Editing an antibody Fv against ribosomal protein bL12

The target was the bacterial large ribosomal subunit protein bL12.

Target sequence: MSNEQTPVEVPDRFKALVDSIEKLSVLDLAELVKVLEAKFGVSAAAPVAMAAPAAGVVSAGDVVEEKSSFNVELAEAGPNKIAVIKAVREVTGKGLKDAKDLVDSAPKVLKEGATKQEAEEMKKKLEEAGAKVNLK

Starting Fv, with heavy and light chains each numbered sequentially: VH: EVQLVQSGAEVKKPGASVKVSCKASGYSLTFAFIHWVRQAPGQGLEWIGYIRLFLGQTTYRRKFQGRVTMTADTSTSTVYMELSSLRSEDTAVYYCARDDLGGSPGTLAYWGQGTLVTVSS VL: DVQVTQSPSSLSASVGDRVTITCRSSQSIDEDLSGLLLSWYLHKPGKAPQLLIYEASNRASGVPDRFSGSGSGTDFTLTISSLQPEDFATYYCQQEDDNISTFGQGTKVEIK

Predicted structure:
Amino acid sequence: MSNEQTPVEVPDRFKALVDSIEKLSVLDLAELVKVLEAKFGVSAAAPVAMAAPAAGVVSAGDVVEEKSSFNVELAEAGPNKIAVIKAVREVTGKGLKDAKDLVDSAPKVLKEGATKQEAEEMKKKLEEAGAKVNLK
Amino acid sequence: EVQLVQSGAEVKKPGASVKVSCKASGYSLTFAFIHWVRQAPGQGLEWIGYIRLFLGQTTYRRKFQGRVTMTADTSTSTVYMELSSLRSEDTAVYYCARDDLGGSPGTLAYWGQGTLVTVSS
Amino acid sequence: DVQVTQSPSSLSASVGDRVTITCRSSQSIDEDLSGLLLSWYLHKPGKAPQLLIYEASNRASGVPDRFSGSGSGTDFTLTISSLQPEDFATYYCQQEDDNISTFGQGTKVEIK
């Protein structure tokens, strides 16, 4: 359940930063989030669905790396190709011809480095159109 | 219901800039395309470009490249179109329009009321 | 950019007449996608444009049955089967290609 309306007290140590961020346009903020995600190797995903580290040992530093960003892959277009082409256009913002080319090239990654929320929204939209979608 | 409400009329001098706002409301806006279209006196409709609210992605007609900037504020569901280096031929009614959520950016199902921008010396 | 040309540029007609307006684009779209990016609008002075037809042949919500669209490839047609007093307006077709949208020059339908 969302707590998006919960008041947030800004700690003094972050006040100047938050003030600066609040002045950014939506485009600037989105770009800043992308830069930060790339720089820190994470995504701004909701924490609830964060998988616990798998049992087992992972690469650098023997730390299981938590999946915080996803590649959204169109695995199969399903029986209604035109509906999927339109959905791909909606989620990617590409033109109809480019969206058709992506669908024709399935399996195909539609977006790299999506946040969990972005990936789930894209997956939902594509699956409503009849596609099979993998989040990798 | 879907509504697009634009800012009021503007009078500008040549060389200035104008920024027109378009506040969108209604059902889901996540993947919506907000287009800008203008009509100069005695002329037909002229498409300028669009912005997607999802990540602020923009596409502009080549004629306006370099003079137009579209931005969005998702917290208020408002998009802006700024046109710089204004000339008298930029005098027009400027419309924002929203595509149908059927995935067709060229299908302008919902229109704002229009904003008259007059450029005169 | 694709060029979109309407024919005729204007016409005079009486209430009850059948009216046909054509729209030709300078470039054809992939055959699988033909018509999906073609729409028609009605525009009256002092009002915002109104969507009539989308995807070449689908009537938008609230648009009367007398309006119909057809065509494929580069050639598309808007038909008004029986012109009504409220139909005297300027009509525009619109084609998208490569993420760029283009309107035709318009067709003014005037009362005879």
């Amino acid at each position: 359940m969302s707590n998006e309306q919960t008041p947030v007290e800004v700690p003094d140590r972050f006040k100047a930063l938050v003030d600066s961020i609040e002045k950014l346009s939506v485009l600037d903020l989105a770009e800043l989030v992308k830069v930060l995600e790339a720089k820190f190797g994470v995504s701004a995903a909701a924490p609830v669905a964060m998988a616990a580290p798998a049992a087992g040992v992972v690469s650098a530093g023997d730390v299981v790396e938590e999946k915080s960003s996803f590649n959204v892959e169109l695995a199969e277009a399903g029986p209604n190709k035109i509906a999927v082409i339109k959905a791909v256009r909606e989620v990617t913002g590409k033109g109809l011809k480019d969206a058709k080319d992506l669908v024709d090239s399935a399996p195909k990654v539609l977006k790299e480095g999506a946040t969990k929320q972005e990936a789930e929204e894209m997956k939902k939209k594509l699956e409503e159109a009849g596609a099979k979608v993998n989040l990798k | 219901e879907v509504q697009l409400v634009q800012s009021g009329a503007e009078v500008k001098k040549p060389g200035a800039s104008v920024k027109v706002s378009c506040k969108a409301s209604g059902y889901s806006l996540t993947f919506a395309f907000i287009h800008w279209v203008r009509q100069a006196p005695g002329q037909g409709l002229e498409w300028i470009g669009y912005i997607r609210l999802f990540l602020g992605q923009t596409t502009y007609r080549r004629k306006f490249q370099g003079r137009v900037t579209m931005t969005a504020d998702t917290s208020t569901s408002t998009v802006y179109m700024e046109l710089s280096s204004l000339r008298s031929e930029d005098t027009a009614v400027y419309y924002c329009a929203r595509d149908d959520l059927g995935g067709s950016p060229g299908t302008l199902a919902y229109w704002g009321q229009g904003t008259l921008v007059t450029v005169s010396s | 950019d694709v060029q979109v040309t309407q024919s005729p540029s204007s016409l005079s007609a009486s209430v009850g007449d059948r009216v046909t307006i054509t729209c030709r684009s300078s470039q054809s779209i992939d055959e699988d996608l033909s018509g999906l990016l073609l729409s028609w609008y009605l525009h009256k002075p002092g009002k915002a444009p109104q969507l009539l037809i989308y995807e070449a042949s689908n009537r938008a919500s609230g648009v009367p049955d007398r309006f119909s669209g057809s065509g494929s490839g580069t050639d598309f047609t808007l038909t008004i089967s029986s012109l009504q007093p409220e139909d005297f307006a300027t009509y525009y077709c619109q084609q998208e290609d490569d993420n760029i949208s283009t309107f035709g020059q318009g067709t003014k339908v005037e009362i005879k």

All structures, and all gains, losses and ties in binding, were computational estimates rather than measurements.

1. The heavy-chain edit p.Leu101Pro replaced a CDR-H3 leucine that only grazed target Glu90 and Lys125. For this variant, predicted binding improved over the starting design, and it became the current lead. The proline made no lasting contact with the target. Elsewhere, heavy Thr30 came to rest against target Glu121 and hydrogen-bonded to it, while heavy Asp99 approached the similarly charged target Glu90. Proline restricts the backbone, so it may have helped indirectly by favoring a loop shape that seated the heavy chain better.

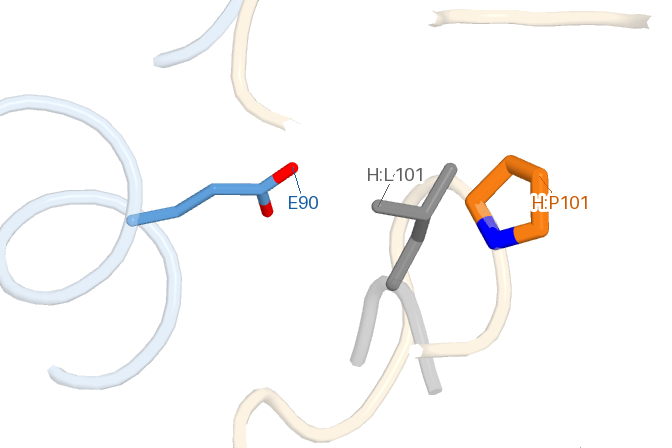
Heavy p.Leu101Pro is shown near target Glu90, with the old side chain gray, the new one orange and the target residue blue. In every panel, a dashed line is a polar contact in that particular model; the description keeps to bonds found in a majority of the models.

2. The light-chain edit p.Asn99Asp altered a CDR-L3 asparagine that hydrogen-bonded to target Arg89 and the backbone of target Gly93. The prediction was reduced binding, and the current lead stood. The aspartate bonded instead to the backbone of target Gly95 and lay near target Asp98. Heavy Arg52 gained contact with target Thr92, but heavy Thr30 lost its hold on target Glu121. The likely costs were removing the amide's hydrogen-bond donor and placing one negative charge beside another.

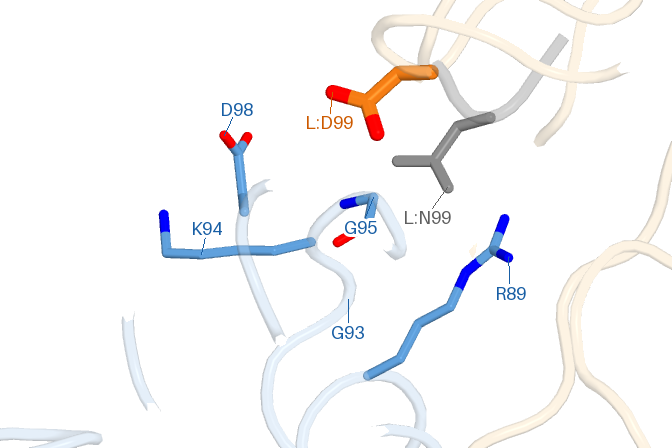
Light p.Asn99Asp is shown with target Arg89, Gly93, Lys94, Gly95 and Asp98.

3. The heavy-chain edit p.Phe54Tyr added a hydroxyl to a CDR-H2 ring that lay against target Glu118 and Met122. Given this edit, the Fv was expected to bind better, and the variant became the current lead. The tyrosine had no consistent target contact, and heavy Arg52 no longer leaned on target Gly93. The contacts did not explain the gain, although a more polar ring may have been better suited to facing solvent.

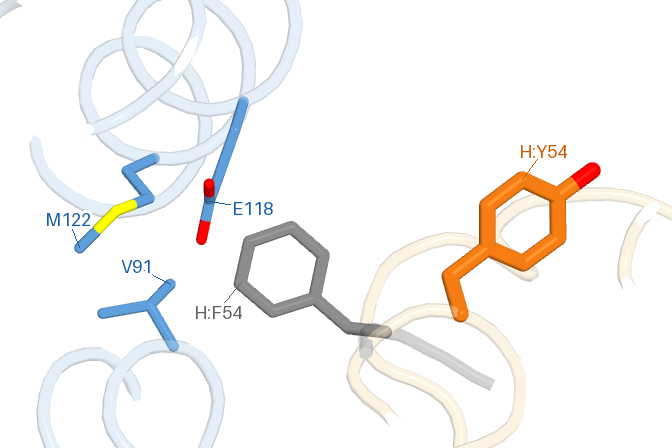
Heavy p.Phe54Tyr is shown with target Val91, Glu118 and Met122.

4. The heavy-chain edit p.Phe31His changed a CDR-H1 ring nestled among target Glu90, Val91, Glu121, Met122 and Lys125. Benchmarked against the current lead, the variant ranked far lower for predicted binding and was dropped. Histidine kept only the Glu90 and Val91 contacts, while light Asn99 gained a hydrogen bond to the backbone of target Gly95. The smaller, more polar ring was probably a poor match for a surface formed by valine, methionine and the hydrocarbon stems of charged residues.

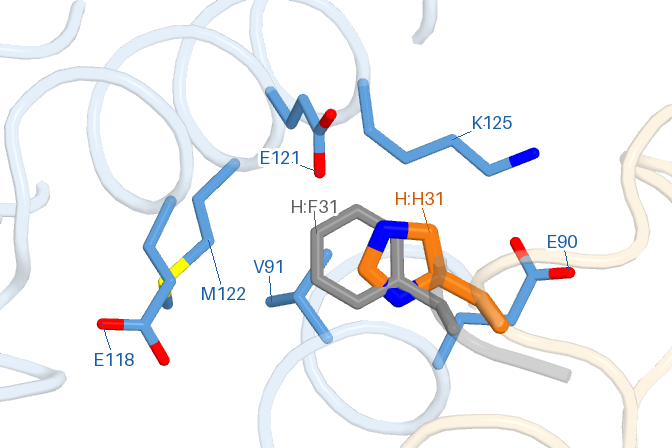
Heavy p.Phe31His is shown with target Glu90, Val91, Glu118, Glu121, Met122 and Lys125.

5. The heavy-chain edit p.Arg52Gln replaced a CDR-H2 arginine that hydrogen-bonded to the backbone of target Glu90. Against the current lead, the variant lost on predicted affinity and was set aside. Glutamine kept that bond and also touched target Gly93. New contacts formed elsewhere, but heavy Thr30 fitted less closely against target Glu121, and light Asn99 lost its bond to target Gly93. The Glu90 bond alone was apparently insufficient, suggesting that arginine's length or positive charge also mattered.

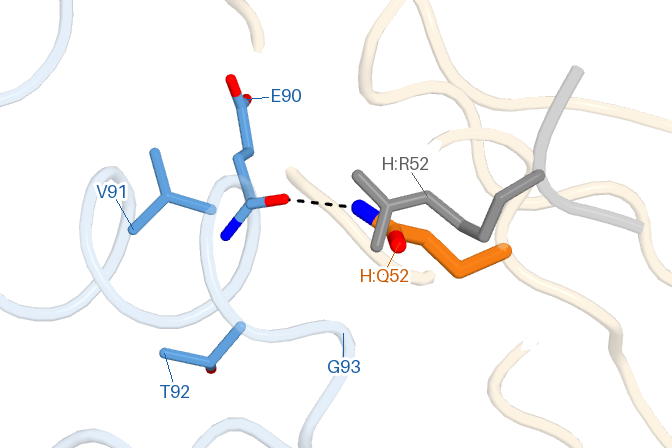
Heavy p.Arg52Gln is shown with target Glu90, Val91, Thr92 and Gly93.

6. The heavy-chain edit p.Ser104Arg put a long, positive side chain in place of a CDR-H3 serine that brushed target Lys86. It had a roughly neutral influence on modelled binding and was not kept. The arginine found no stable partner on the target, so it probably remained in solvent, where added size and charge mattered little.

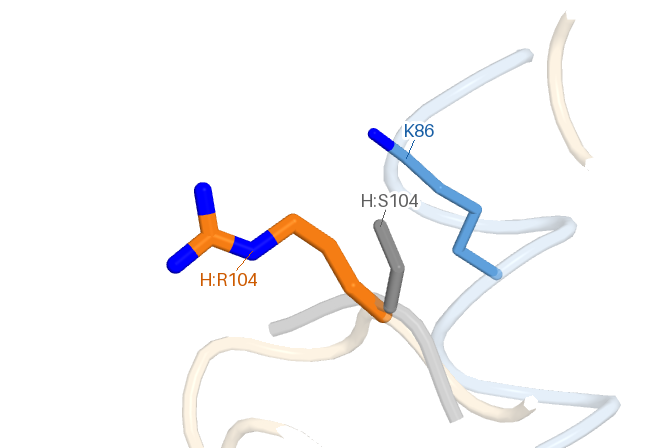
Heavy p.Ser104Arg is shown with target Lys86.

7. The heavy-chain edit p.Arg52Thr exchanged the arginine bonded to the target Glu90 backbone for a short, branched residue. For this variant, predicted binding deteriorated, and the current lead was retained. Threonine lost the bond and only skimmed target Gly93. The Fv shifted, with heavy Tyr50 bonding to the target Gly93 backbone in place of light Asn99, and heavy Phe33 meeting target Arg89. Threonine was probably too short to stand in for arginine, and the rearrangement did not appear to compensate.

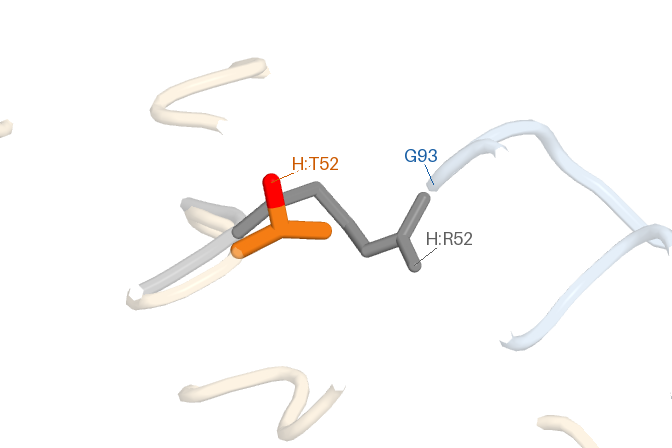
Heavy p.Arg52Thr is shown with target Gly93, the old binder overlaid on the new pose.

8. The light-chain edit p.Glu55Val removed a CDR-L2 glutamate that formed a salt bridge with target Lys86. The prediction was sharply reduced binding, and the edit was discarded. Valine made only glancing contact with the lysine, and no other contacts changed. The loss most likely came from leaving that positive charge with a nonpolar neighbor instead of an acidic partner.

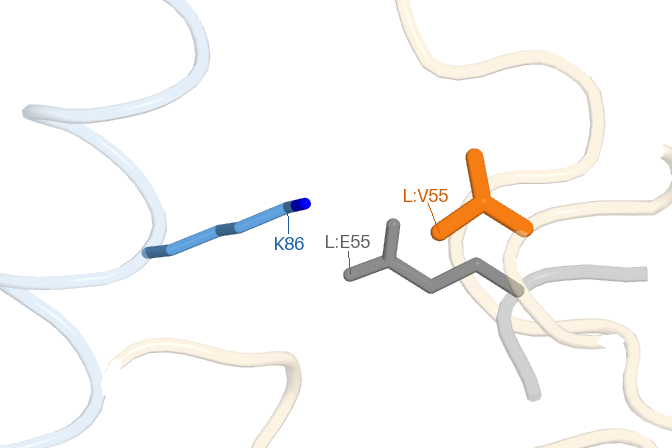
Light p.Glu55Val is shown with target Lys86.

9. The heavy-chain edit p.Arg52Ser placed a small hydroxyl side chain where arginine reached the target Glu90 backbone. Given this edit, the Fv was expected to bind worse, so arginine stayed. Serine lost the bond and scarcely reached target Gly93. In a shifted pose, heavy Asp99 formed a salt bridge with target Arg89, but heavy Phe31 parted from target Met122. As with threonine, a short side chain seemed unable to hold the original arrangement.

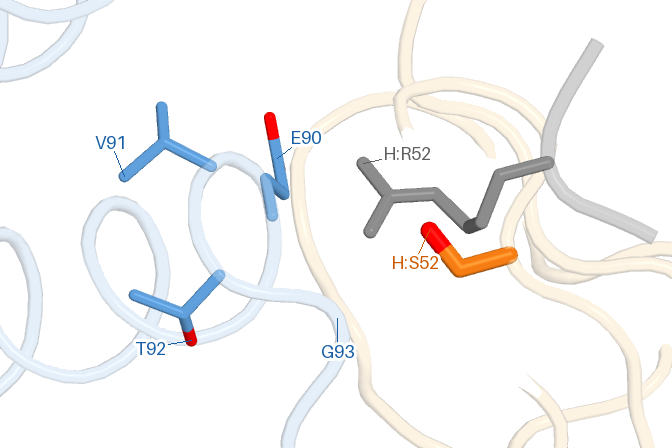
Heavy p.Arg52Ser is shown with target Glu90, Val91, Thr92 and Gly93.

10. The light-chain edit p.Glu55Gln swapped the glutamate paired with target Lys86 for a neutral amide of similar size. Against the current lead, the variant lost on computed affinity and was not adopted. Glutamine hardly engaged the lysine, and light Asp30 no longer rested on target Lys100. Together with the valine variant, this suggested that the negative charge itself mattered, although keeping length and polarity may have softened the loss.

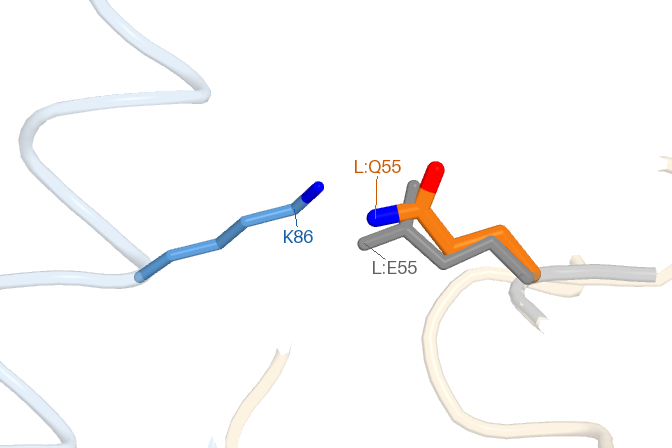
Light p.Glu55Gln is shown with target Lys86.

11. The heavy-chain edit p.Ser28Thr added a methyl group to a CDR-H1 serine in marginal contact with target Lys125. Benchmarked against the current lead, the variant ranked about equally for predicted binding, and serine was retained. Threonine made no persistent target contact. The position probably lay too near the rim of the interface for so small a change to count.

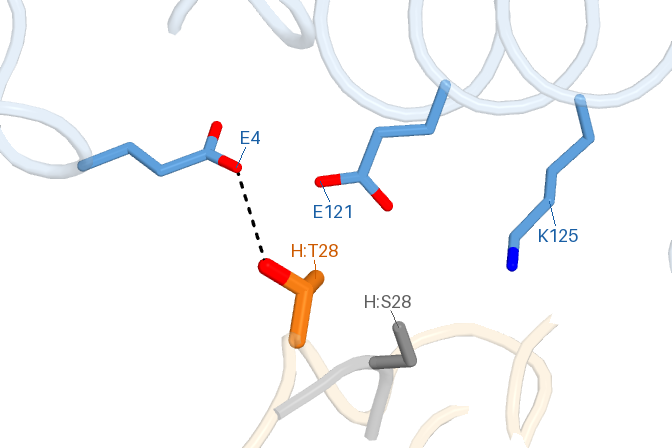
Heavy p.Ser28Thr is shown with target Glu4, Glu121 and Lys125.

12. The light-chain edit p.Leu37Ile moved the branch point of a CDR-L1 side chain that rested on target Leu96. It favored modelled binding, and the variant became the current lead. Isoleucine still touched Leu96, while heavy Pro105 drew away from target Glu90 and light Asp30 from target Lys100. No new contact accounted for the gain. Branching nearer the backbone may have improved the hydrophobic fit or steadied the loop.

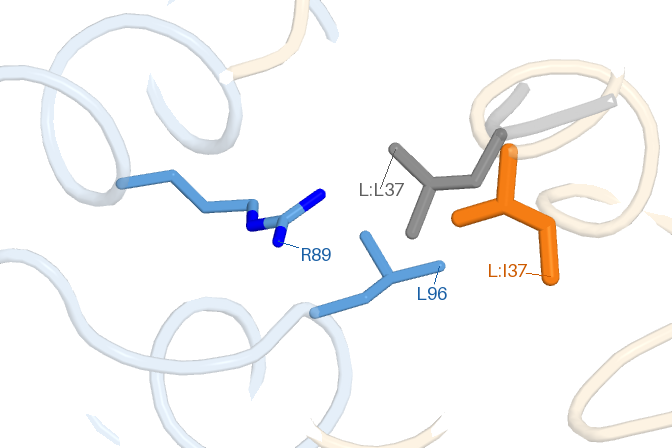
Light p.Leu37Ile is shown with target Arg89 and Leu96.

13. The heavy-chain edit p.Tyr54Phe restored the original CDR-H2 residue in place of a tyrosine that had no regular target partner. For this variant, predicted binding deteriorated, so tyrosine remained. Phenylalanine settled against target Lys111 and Glu118, and heavy Pro105 regained contact with target Glu90. The comparison thus favored tyrosine in both directions, even though phenylalanine touched the target more. Again the contacts offered no explanation.

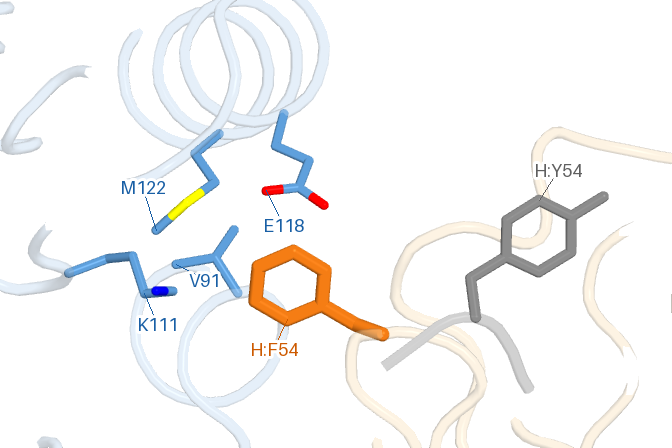
Heavy p.Tyr54Phe is shown with target Val91, Lys111, Glu118 and Met122.

14. The heavy-chain edit p.Arg52Asn substituted a short amide for the arginine bonded to the target Glu90 backbone. The prediction was greatly reduced binding, and the current lead stood. Asparagine held no steady contact, heavy Thr30 lost target Glu121, and light Asn99 lost its bond to target Arg89. A new salt bridge between light Asp32 and target Lys81 did not offset this. Removing arginine's reach and charge probably loosened interactions on both chains.

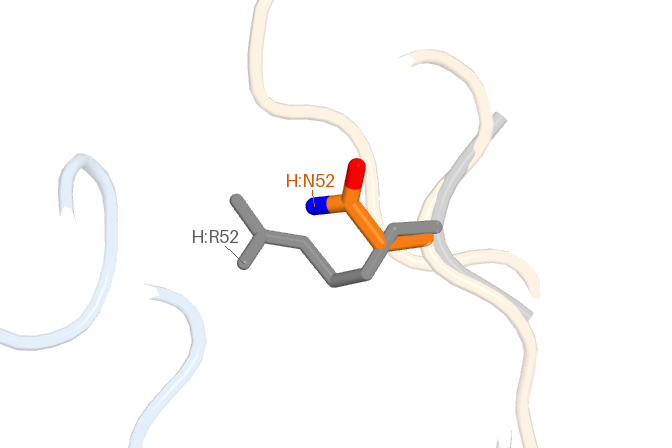
Heavy p.Arg52Asn is shown with the old binder overlaid on the new pose and no target residue near enough to draw.

15. The light-chain edit p.Ile29Leu changed a CDR-L1 isoleucine that had no sustained contact with the target. Given this edit, the Fv was expected to bind about as well as before, and it was not carried forward. Leucine likewise stayed clear of the target, so the two similar side chains presumably served the loop equally well.

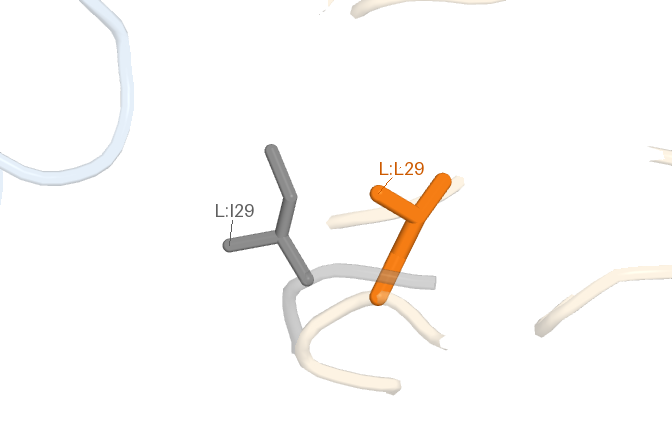
Light p.Ile29Leu is shown with the old binder overlaid on the new pose and no target residue within drawing range.

16. The heavy-chain edit p.Phe31Val removed the ring that spanned target Glu90, Val91, Glu121, Met122 and Lys125. Benchmarked against the current lead, the variant ranked far lower for computed binding and was dropped. Valine reached only Glu90. The pose moved, bringing heavy Pro105 against target Lys86 and Leu96 but separating heavy Thr30 from target Glu121. Since histidine had also fared badly, this site seemed to need both bulk and hydrophobicity.

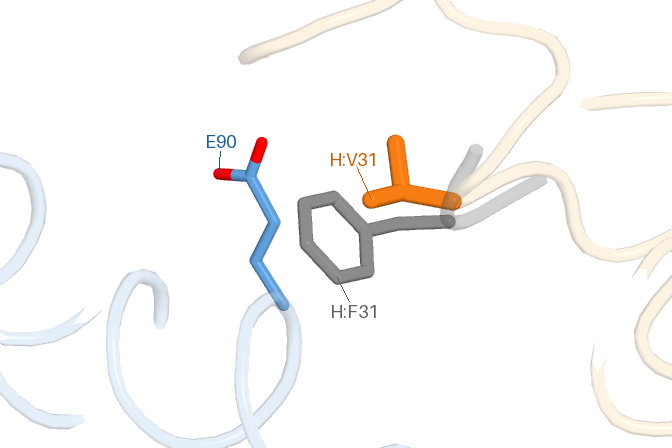
Heavy p.Phe31Val is shown with target Glu90, the old binder overlaid on the new pose.

17. The light-chain edit p.Glu96Gln neutralized a CDR-L3 glutamate that formed a salt bridge with target Arg89. Against the current lead, the variant lost on predicted affinity, and glutamate was kept. Glutamine still hydrogen-bonded to the arginine, with no other contacts altered. A neutral hydrogen bond apparently could not replace the attraction between opposite charges.

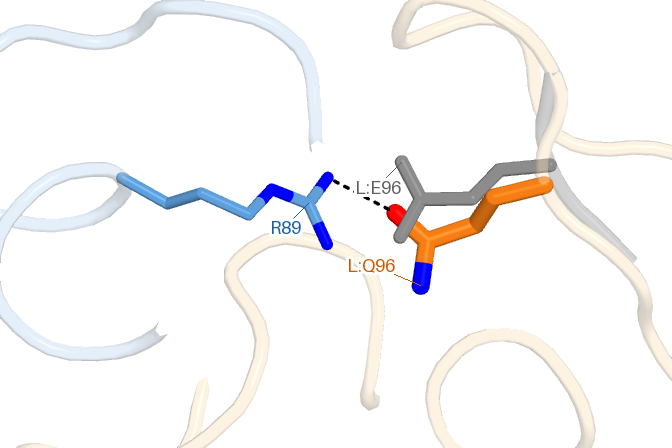
Light p.Glu96Gln is shown with target Arg89.

The best design overall combined heavy p.Leu101Pro, heavy p.Phe54Tyr and light p.Leu37Ile. It was predicted to bind far better than the starting Fv, and its interface was modelled with confidence.

Final sequence: VH: EVQLVQSGAEVKKPGASVKVSCKASGYSLTFAFIHWVRQAPGQGLEWIGYIRLYLGQTTYRRKFQGRVTMTADTSTSTVYMELSSLRSEDTAVYYCARDDPGGSPGTLAYWGQGTLVTVSS VL: DVQVTQSPSSLSASVGDRVTITCRSSQSIDEDLSGLILSWYLHKPGKAPQLLIYEASNRASGVPDRFSGSGSGTDFTLTISSLQPEDFATYYCQQEDDNISTFGQGTKVEIK

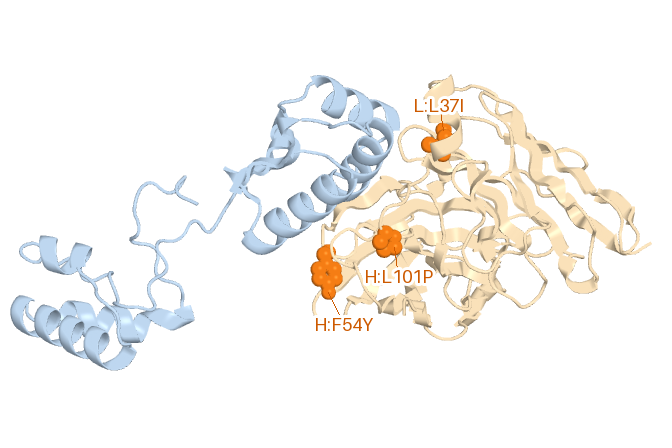
The final complex is shown with the target pale blue, the binder pale orange and the side chains that differ from the start as orange spheres.

For this target, the predictions favored a large hydrophobic ring at heavy position 31, reaching from target Glu90 and Val91 across to Glu121, Met122 and Lys125. They favored the long, positive arginine at heavy position 52, bonded to the target Glu90 backbone, over every replacement tried. They also favored acidic side chains at light positions 55 and 96, paired with target Lys86 and Arg89 respectively. At light position 99, a neutral amide suited target Arg89 and Gly93 better than an acid did.

Around these anchors, the predicted gains came from proline at heavy position 101, tyrosine at heavy position 54 and isoleucine at light position 37. Only the isoleucine touched the target steadily, joining light Leu33 and Leu36 around target Leu96, so added contact was a poor guide to improvement. The predictions argued against shrinking heavy Phe31 or Arg52, neutralizing light Glu55 or Glu96, and placing more negative charge beside target Asp98.